# Tuning a nanobody against a Thermoproteus MoaC protein

The surface this nanobody covered is made mostly of beta strands and their neighbouring loops. It offers exposed backbone for hydrogen bonding, a patch of hydrophobic and aromatic side chains, and a mix of basic and acidic residues. It belongs to a molybdopterin cofactor biosynthesis C (MoaC) domain-containing protein from Thermoproteus.

Target sequence: MMVDISAKGDVARYAEASAEASVADPIGCAVAASLAAKQAYRYIPLLHPVPLSASAECGGGAVEARAWTVWRTGVEMDALFGALVGAIAAGAASIRRLRVDTKIKGVEYRLEEPRGSVKISRPDLGYVVKAYGYIHLTSTAPIKAGSVEKGDPICAARTVAPLNAKRLCELLPVDCVKLEYANSKVEVGDDTVAVEVVLKGRDASPSLEALFAAGSALLTIWDMLKKYEKDENGQYPDTYVELGL

Starting nanobody (VHH): DVQLVESGGGLVQAGGSLRLSCAASGFTVGNSVMYWGRQAPGKGREWVSGINPKQGHTAYASSVKGRFTISRDNAKNTLYLQMNNLKPEDTALYYCAKQVNDDDDDDSGTPVNYWGQGTQVTVSS

The two are predicted to dock like this:
């Protein structure tokens, strides 16, 4: 399940992740992304808790999240999660090319924390909302062979989606939506895994929650597949997530 | 063997420019994560700028963004740092680095990075 890192030494680690998304509130987006990156381990089940500093910049149709630590594991998933939540906070209905832009080891870089308040408008898309998303992978062969070291990513994604759908209000200043129904479907293709999340809310549209559920489920798949997706330089040149309502 | 040799440092007046070079051997610069770091007197080592392999995504520390430009010449196997609008706080030993793979199972004693010896940049007010 979770990788045993007890024998590893602490190393300075930096990661930068980005997404293409419309950004209505750059300061709110940056604050939300930075705070979320620090809490990613609570929502991505096998991610190690990491004491990290985070920053983000939002605008020009992009969210850029940064994480830095001195620790036993990298912070690329934390940066990705920050970029996802930042895009949701910015009001994006479509999030494209959510990716790791770079991972760097062995340098110190204390990040400047963005300051400001986060105010989020909830789009009203009715009480039944669907989100669709894809992770683009080098190969789905490890999934199909049942050989993923960390466990079954498909089962994990199916579980994470409805769990995280209930929990967006822990991360963002929005009212918690009372969900009457949550379902996820996961399909494995040749070089993609697709997730569909369907939520039914009471009293409010679960628009933001559907995106968060789908996005965090896809990042759970990514986290479980990191060993197979990294290139010889520890980078992810061909791996990215896209999702939308 | 991996070798990294920096050059181009010197004394420069505030507002001036310098271009640092890092000649590499034992590997192909364009196929590695490469970066510049610096160490000022009495401070820790800090990251300045990096460039990814192949497509060459570049990244910068916030303190240098807009003033510094990282680049490489794969034919000369050389990494560059163009530093414009230099400030006294940019005074430091500048070094280039080649990042080692992020393979968590490698316990062979492989270093995290290979570093050059550095080149001194001094910015006078």
């Amino acid at each position: 399940m979770m990788v045993d890192i007890s024998a590893k030494g602490d190393v300075a680690r930096y990661a930068e992740a980005s997404a293409e998304a419309s950004v209505a509130d750059p300061i709110g987006c940056a604050v939300a992304a930075s705070l979320a990156a620090k809490q990613a381990y609570r929502y991505i089940p096998l991610l190690h808790p990491v004491p990290l500093s985070a920053s983000a910049e939002c605008g020009g149709g992009a969210v850029e999240a940064r994480a830095w630590t001195v620790w036993r594991t990298g912070v690329e998933m934390d940066a990705l999660f920050g970029a996802l939540v930042g895009a949701i906070a910015a009001g994006a209905a479509s999030i494209r090319r959510l990716r790791v832009d770079t991972k760097i080891k062995g340098v110190e870089y204390r990040l400047e924390e963005p300051r400001g308040s986060v105010k989020i408008s909830r789009p009203d898309l009715g009480y039944v909302v669907k989100a669709y998303g894809y992770i683009h992978l080098t190969s789905t062969a490890p999934i199909k062979a049942g050989s993923v070291e960390k466990g079954d990513p498909i089962c994990a994604a199916r579980t994470v989606a409805p769990l995280n759908a209930k929990r967006l209000c822990e991360l963002l200043p929005v009212d918690c939506v009372k969900l009457e129904y949550a379902n996820s479907k996961v399909e494995v293709g040749d070089d993609t895994v697709a997730v569909e999340v369907v939520l039914k809310g009471r009293d409010a549209s679960p628009s933001l929650e559907a995106l968060f559920a789908a996005g965090s489920a896809l990042l759970t798949i990514w986290d479980m597949l990191k060993k197979y997706e990294k290139d010889e330089n520890g980078q992810y040149p061909d791996t990215y997530v896209e999702l939308g309502l | 063997d991996v070798q990294l040799v920096e050059s181009g440092g010197g004394l420069v007046q505030a507002g001036g420019s310098l271009r640092l070079s890092c000649a590499a051997s034992g590997f192909t610069v364009g196929n590695s994560v490469m970066y510049w770091g610096r160490q000022a007197p009495g401070k820790g080592r800090e990251w300045v700028s990096g460039i990814n392999p192949k497509q060459g995504h570049t990244a910068y520390a916030s303190s240098v963004k807009g003033r510094f430009t990282i680049s490489r010449d794969n034919a000369k196997n050389t990494l560059y740092l163009q530093m414009n609008n230099l400030k006294p706080e940019d005074t430091a030993l500048y070094y280039c680095a080649k990042q080692v793979n992020d393979d968590d199972d490698d316990d062979s004693g492989t270093p995290v990075n290979y570093w050059g010896q550095g080149t001194q940049v001094t910015v006078s007010s």

Every structure and binding outcome here was computed, with nothing measured in a lab. Residues are numbered sequentially along each chain, not by an antibody scheme.

In the starting model, the binder's Tyr35 and framework Trp47 lay against target Ile104 and Val107. Its second binding loop, CDR2, met target Asp101 and Thr102, while the aspartate-rich CDR3 paired with target Lys8, Arg13 and Lys105. Each round mutated the current lead, meaning the best design so far.

## Round 1: Y35I, N52S, Q99Y

With Y35I, N52S and Q99Y, the nanobody was predicted to bind far more weakly than the starting design. The binder's Tyr35 in CDR1 and Gln99 in CDR3 had rested on target Ile104 and hydrogen bonded to the backbone of target Lys105. Binder Asn52 had bonded to target Thr102 and the backbone of target Asp101.

Isoleucine lacks tyrosine's hydroxyl, serine is shorter than asparagine, and tyrosine is much bulkier than glutamine, so any of them could have broken this network. The variant could not be placed reliably, leaving its new contacts unknown.

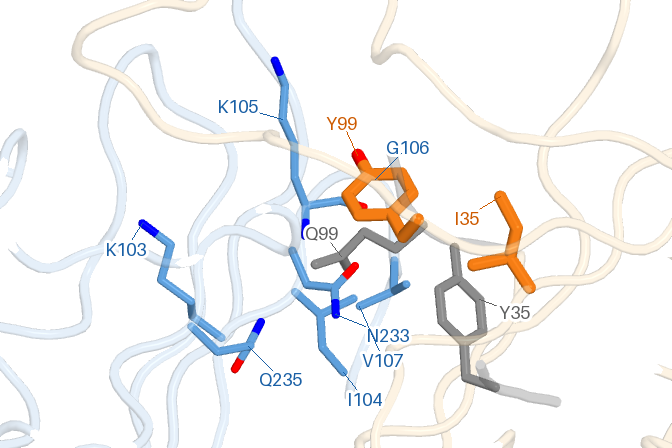
Q99Y and Y35I near target Ile104, Lys105 and Val107, with old side chains gray, new ones orange and target residues blue. Throughout, dashed lines are the polar contacts of just the one model drawn; the discussion ignores those that don't recur across predictions.

## Round 2: Q99W, D102E

Pairing Q99W with D102E also gave much weaker predicted binding. Binder Gln99 had hydrogen bonded to the target backbone at Lys103 and Lys105, and binder Asp102 had formed salt bridges with target Arg13 and Lys105. Glutamate keeps the charge, which makes the large tryptophan the likelier culprit, but there was no dependable model of the complex to confirm that.

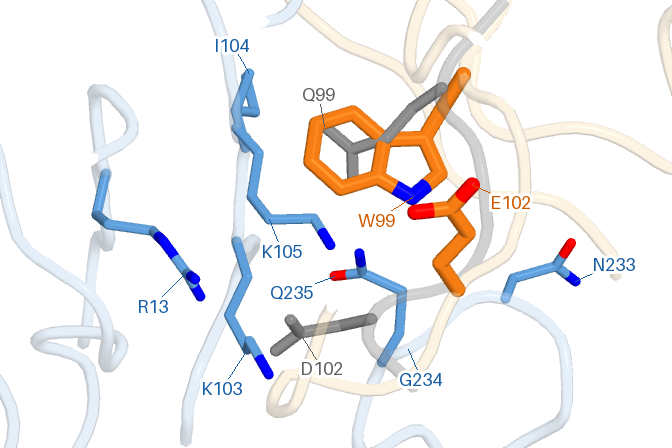
Q99W and D102E beside target Arg13, Lys103 and Lys105.

## Round 3: N31D, D107N

The variant carrying N31D and D107N was predicted to bind more tightly and became the current lead. In CDR1, binder Asp31 kept the backbone hydrogen bond to target Asn233. In CDR3, binder Asn107 grazed target Gly9, where the aspartate had found no steady partner.

The larger shifts were elsewhere. Binder Tyr60 and Ser62 gained hydrogen bonds to target Arg66, while binder Asn101 lost its bond to target Glu232 and binder Asp102 its salt bridge with target Arg13. The mutated residues' own contacts did not explain the gain.

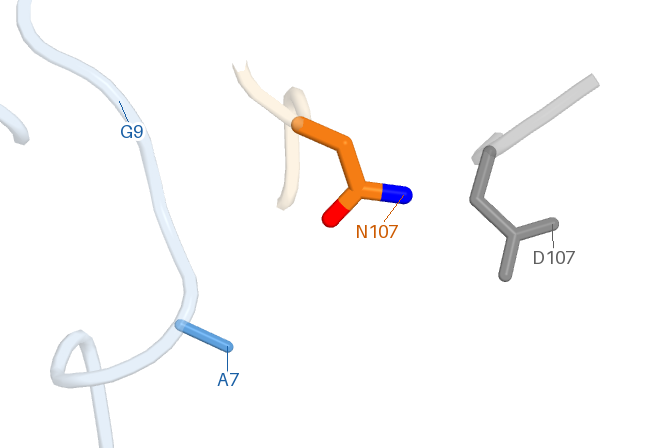
D107N near target Ala7 and Gly9, with the old binder laid onto the new pose.

## Round 4: H57N, D103W, D104W

Predicted binding fell sharply with H57N, D103W and D104W. Binder His57 had leaned on target Asp101, binder Asp103 had bonded through its backbone to target Lys105, and binder Asp104 had brushed target Lys8 and Lys105. No convincing complex emerged. Trading small acids for large aromatic rings probably cost electrostatic attraction near these lysines, though the histidine's loss may also have mattered.

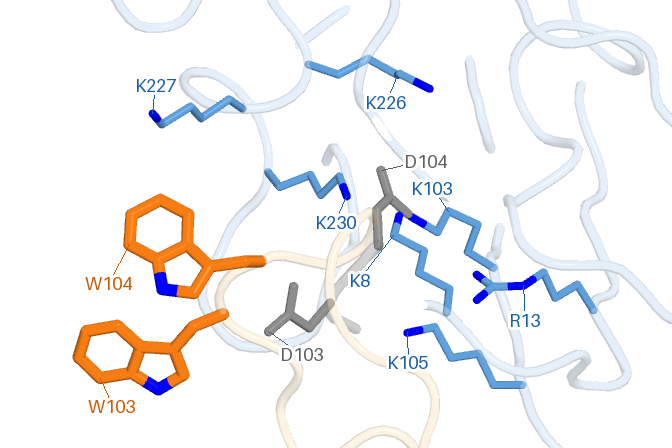
D103W and D104W laid onto the earlier design's pose, near target Lys8, Arg13, Lys105 and Lys230.

## Round 5: A59R, D105G, S108D

A59R, D105G and S108D produced a design expected to bind far more weakly. The original residues had made only glancing contact: binder Ala59 with target Glu16 and Thr102, binder Asp105 with target Lys8, and binder Ser108 with target Gly9. Arginine might seem a good partner for that glutamate, but it needs much more room than alanine. Crowding was one possible cause, although the variant's position was too uncertain to tell.

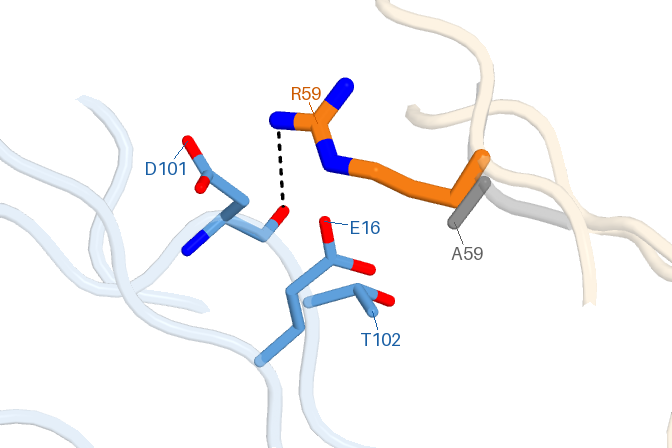
A59R beside target Glu16, Asp101 and Thr102.

## Round 6: D31Q, Q99I, D102N

After D31Q, Q99I and D102N, the nanobody was predicted to bind much more weakly, with no clear binding arrangement. Isoleucine cannot reproduce the side-chain hydrogen bond from binder Gln99 to the backbone of target Lys105. Neutral asparagine cannot keep binder Asp102's salt bridge to the same lysine. Either loss seemed a more direct explanation than the change at binder position 31, which had held target Asn233 through its backbone.

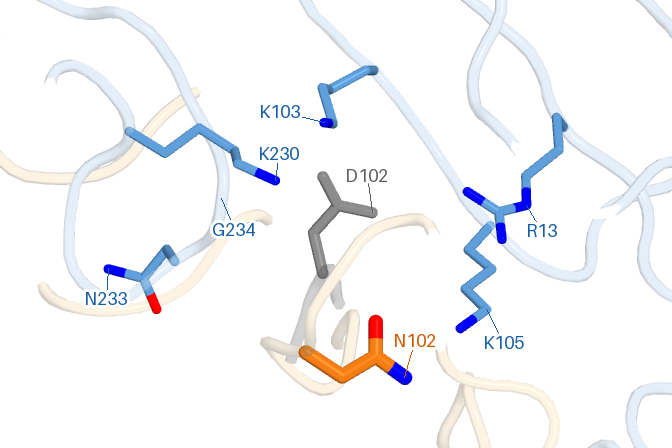
D102N among target Arg13, Lys103, Lys105 and Lys230.

## Round 7: S32G, D106E, N107S

Together, S32G, D106E and N107S greatly weakened predicted binding. Binder Ser32, Asp106 and Asn107 had only skimmed target Asn233, Lys8 and Gly9, respectively. Such light contacts did not explain why the variant lacked a credible fit. Altered loop shape was a possibility, particularly with glycine's extra flexibility.

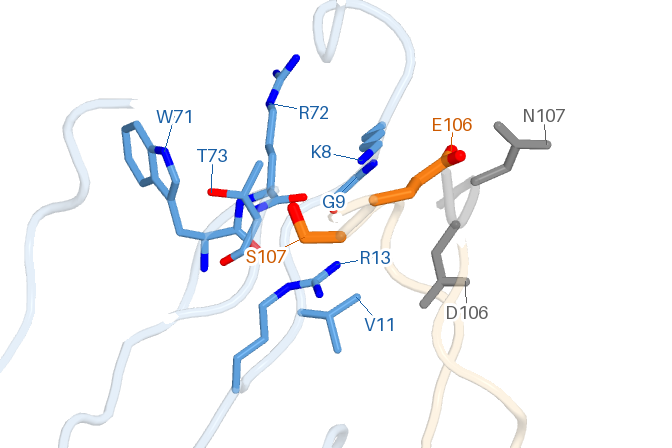
D106E and N107S laid onto the earlier design's pose, near target Lys8, Gly9 and Val11.

## Round 8: K54H, A59R

Two CDR2 mutations, K54H and A59R, left the design predicted to bind far more weakly and without a reliable placement. Binder Lys54 had formed a salt bridge with target Glu232, which the shorter, mostly neutral histidine would struggle to keep. Arginine again replaced the small binder Ala59 near target Glu16 and Thr102. Its presence in another large drop made it suspect, though neither round tested it alone.

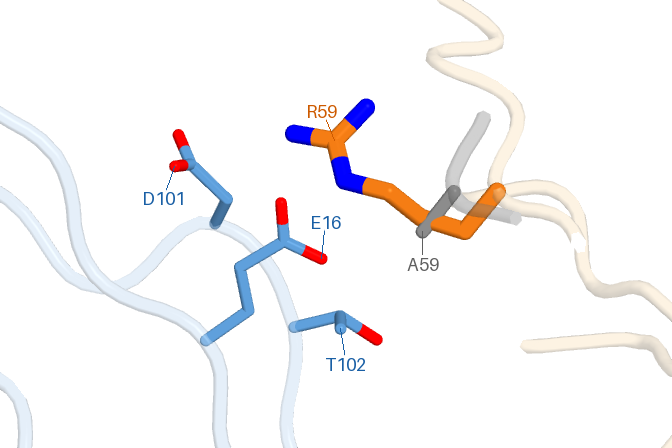
A59R with target Glu16, Asp101 and Thr102.

## Round 9: V33N, D106Y

V33N with D106Y was predicted to bind more weakly than the current lead. Binder Asn33 kept valine's packing against target Gln235 and added hydrogen bonds to that residue and the backbone of target Asn233. Binder Tyr106 settled against target Val11, where the aspartate had only brushed target Lys8.

However, binder Asn52 lost its hydrogen bond to target Thr102. That loss, or the cost of stripping water from a polar side chain at binder position 33, may have outweighed the additions. New contacts do not guarantee a better design.

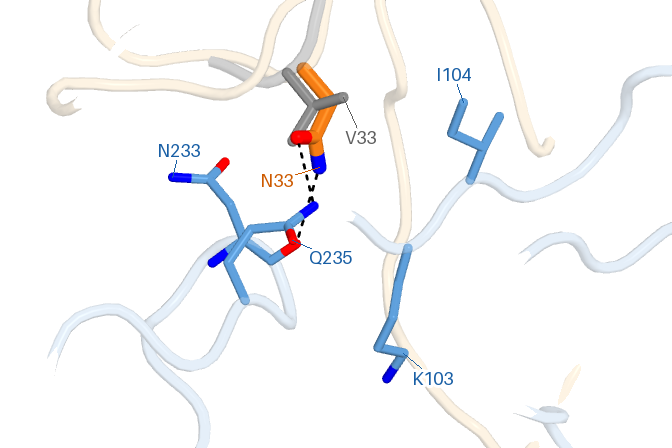
V33N near target Ile104, Asn233 and Gln235.

## Round 10: D31S, V33N, D106N

Combining D31S, V33N and D106N led to far weaker modelled binding. In the current lead, binder Asp31 bonded to target Asn233, binder Val33 sat against target Gln235, and binder Asp106 lay near target Lys8. V33N had allowed a defined complex in round 9, whereas this variant gave none, suggesting that the accompanying mutations influenced the size of the drop.

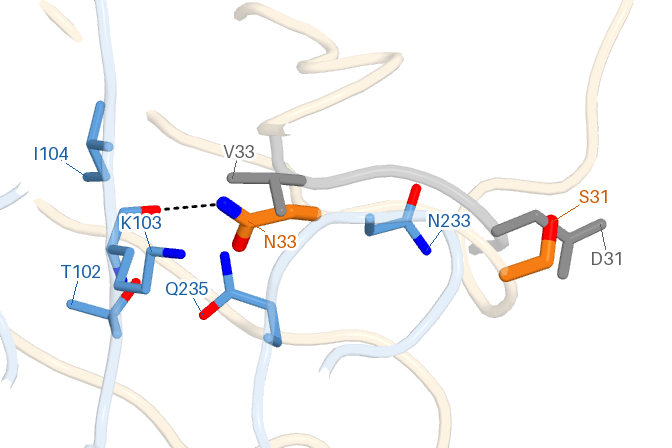
V33N and D31S near target Thr102, Asn233 and Gln235.

## Round 11: D31N, N52G, N107Y

The design with D31N, N52G and N107Y was predicted to bind much more weakly, and its orientation was unresolved. Glycine removed the binder Asn52 side chain, which had bonded to target Asp101 and Thr102 and nestled against target Gln235. That was a plausible cause, as was putting a bulky tyrosine at binder position 107, near target Gly9. D31N merely restored the starting residue.

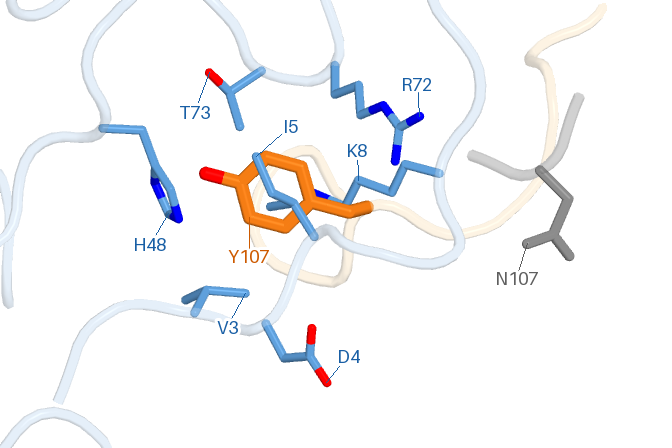
N107Y laid onto the earlier design's pose, near target Ile5, Lys8 and Arg72.

## Round 12: D31K, S108D

D31K and S108D brought a steep fall in predicted binding. Lysine could in principle keep binder Asp31's backbone bond to target Asn233, and binder Ser108 had hardly reached target Gly9, so the old contacts offered little explanation. Both mutations changed charge and might have disturbed the loops, but no trustworthy structure showed how.

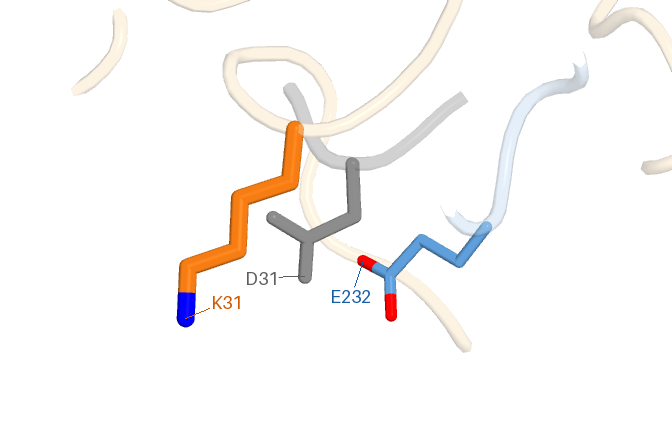
D31K beside target Glu232.

## Round 13: Y35R, N52L, H57Y

With Y35R, N52L and H57Y, computed binding was far weaker and the complex poorly defined. Arginine put a charge where binder Tyr35 had covered the hydrophobic target Ile104 and Val107. Leucine resembles binder Asn52 in size but cannot make its side-chain hydrogen bonds, and tyrosine enlarged binder position 57 against target Asp101. Any of these mismatches could have contributed.

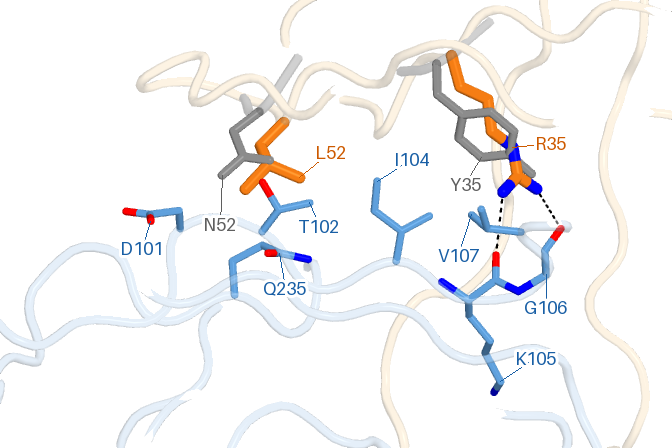
N52L and Y35R near target Asp101, Thr102, Ile104 and Val107.

## Round 14: P53L, D102F, S108T

P53L, D102F and S108T yielded a nanobody predicted to bind far more weakly. Binder Pro53 had pressed against target Asn233, and its rigid ring may have helped shape CDR2. Phenylalanine removed the charge with which binder Asp102 paired with target Lys105. S108T looked milder, but without a secure placement the effects could not be traced.

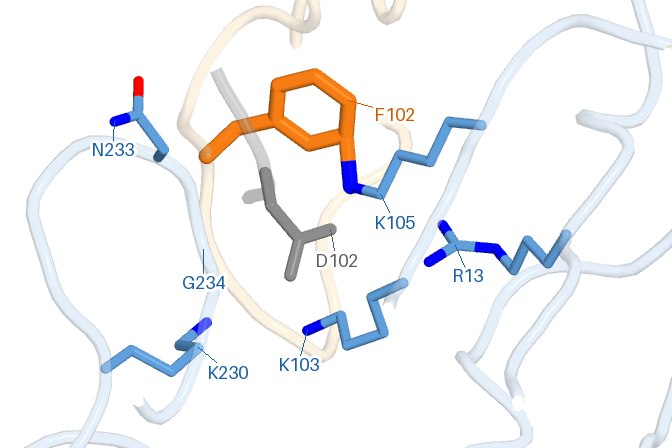
D102F among target Arg13, Lys103, Lys105 and Lys230.

## Round 15: N52S, H57K

Much weaker binding was also predicted for N52S with H57K. Serine may be too short to bridge target Asp101 and Thr102 as binder Asn52 had. Lysine offered a charge complementary to target Asp101 but gave up the flat ring that binder His57 had laid against it. Whatever attraction it added, no well-defined complex resulted.

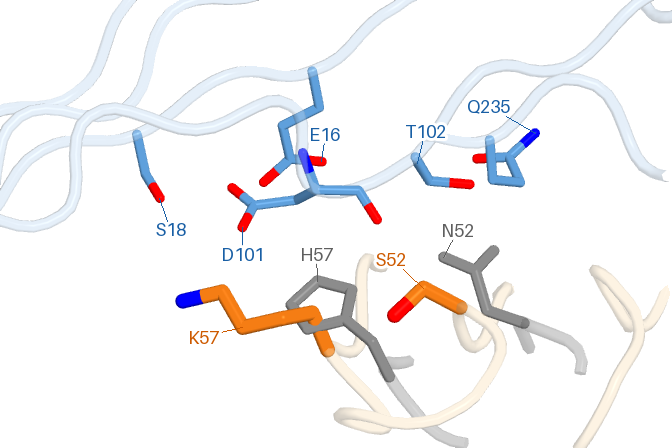
N52S and H57K near target Glu16, Asp101 and Thr102.

## Round 16: N101G, D106N, S108D

The CDR3 mutations N101G, D106N and S108D gave a design predicted to bind more tightly, and it replaced the round 3 design as the current lead. Binder Gly101 lightly met target Lys105, Glu232 and Asn233, where asparagine had only grazed Glu232. Binder Asn106 lay against target Val11 instead of skimming target Lys8, and binder Asp108 had no lasting contact.

Elsewhere, binder Arg45 gained a backbone-to-backbone hydrogen bond with target Glu108. Binder Gln99 packed against target Lys105 and the backbone of binder Val100 bonded to it, although binder Ser62 lost its bond to target Arg66. The loop may have found a better seat. D106N and S108D had both appeared in poor variants, a reminder that a group's result does not condemn each member.

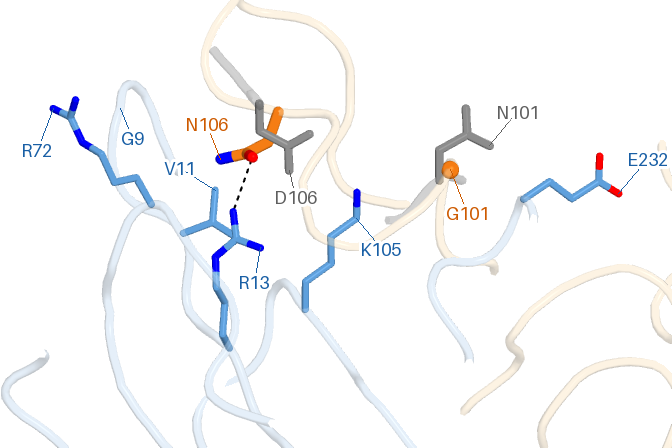
N101G and D106N near target Val11, Lys105 and Glu232.

## Round 17: Q55D, P111H, V112A

Adding Q55D, P111H and V112A tightened predicted binding, making this variant the current lead. Binder Asp55 stayed at the fringe, near target Pro237. Binder His111 made a backbone hydrogen bond to target Lys105, where proline had made no steady contact, while binder Ala112 gave up valine's packing against target Val11 and Lys105.

The acidic stretch also changed partners. Binder Asp102 gained a salt bridge with target Lys103 and lost a backbone bond to target Lys105. Binder Asp103 gained packing against target Ile104 but lost salt bridges with target Arg13 and Lys230, and binder Asp104 approached the like-charged target Glu76. Removing proline's constraint may have let CDR3 settle more favorably overall, though no mutation was isolated.

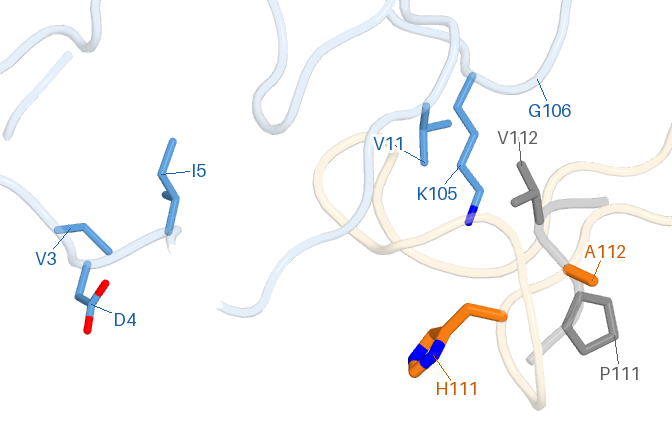
P111H and V112A near target Val11, Lys105 and Gly106.

## The final design

The round 17 design was the best overall and was predicted to bind far more tightly than the start, with a confidently modelled interface. It carried N31D, Q55D, N101G, D106N, D107N, S108D, P111H and V112A.

Final sequence: DVQLVESGGGLVQAGGSLRLSCAASGFTVGDSVMYWGRQAPGKGREWVSGINPKDGHTAYASSVKGRFTISRDNAKNTLYLQMNNLKPEDTALYYCAKQVGDDDDNNDGTHANYWGQGTQVTVSS

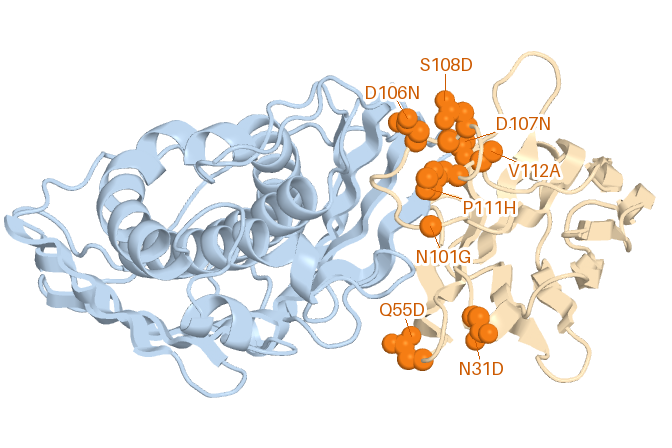
The final complex, with the target pale blue, the binder pale orange and side chains that differ from the start as orange spheres.

## What this target wants from a binder

The predictions favored a binder that follows the target from Asp101 to Tyr109, covering its hydrophobic side chains and hydrogen bonding to its backbone. The binder's aromatic Tyr35 and Trp47 covered target Ile104 and Val107, while the amides of binder Asn52, Gln99 and Asn113 engaged the backbone. Binder Val33, Pro53 and His57 added packing alongside. Every variant that replaced binder Tyr35, Asn52, His57 or Gln99 fared much worse, though always with other mutations present.

They also favored acids at binder positions 102 to 104, facing target Lys103 and Lys230 in the final model, and keeping binder Asp31, for reasons its contacts left unclear. Variants with aromatics in that acidic stretch, arginine at binder position 59 or asparagine at binder position 33 were disfavored. The predicted gains came from combinations that mostly changed lightly engaged positions, especially in CDR3, while leaving the central aromatics, amides and acids intact.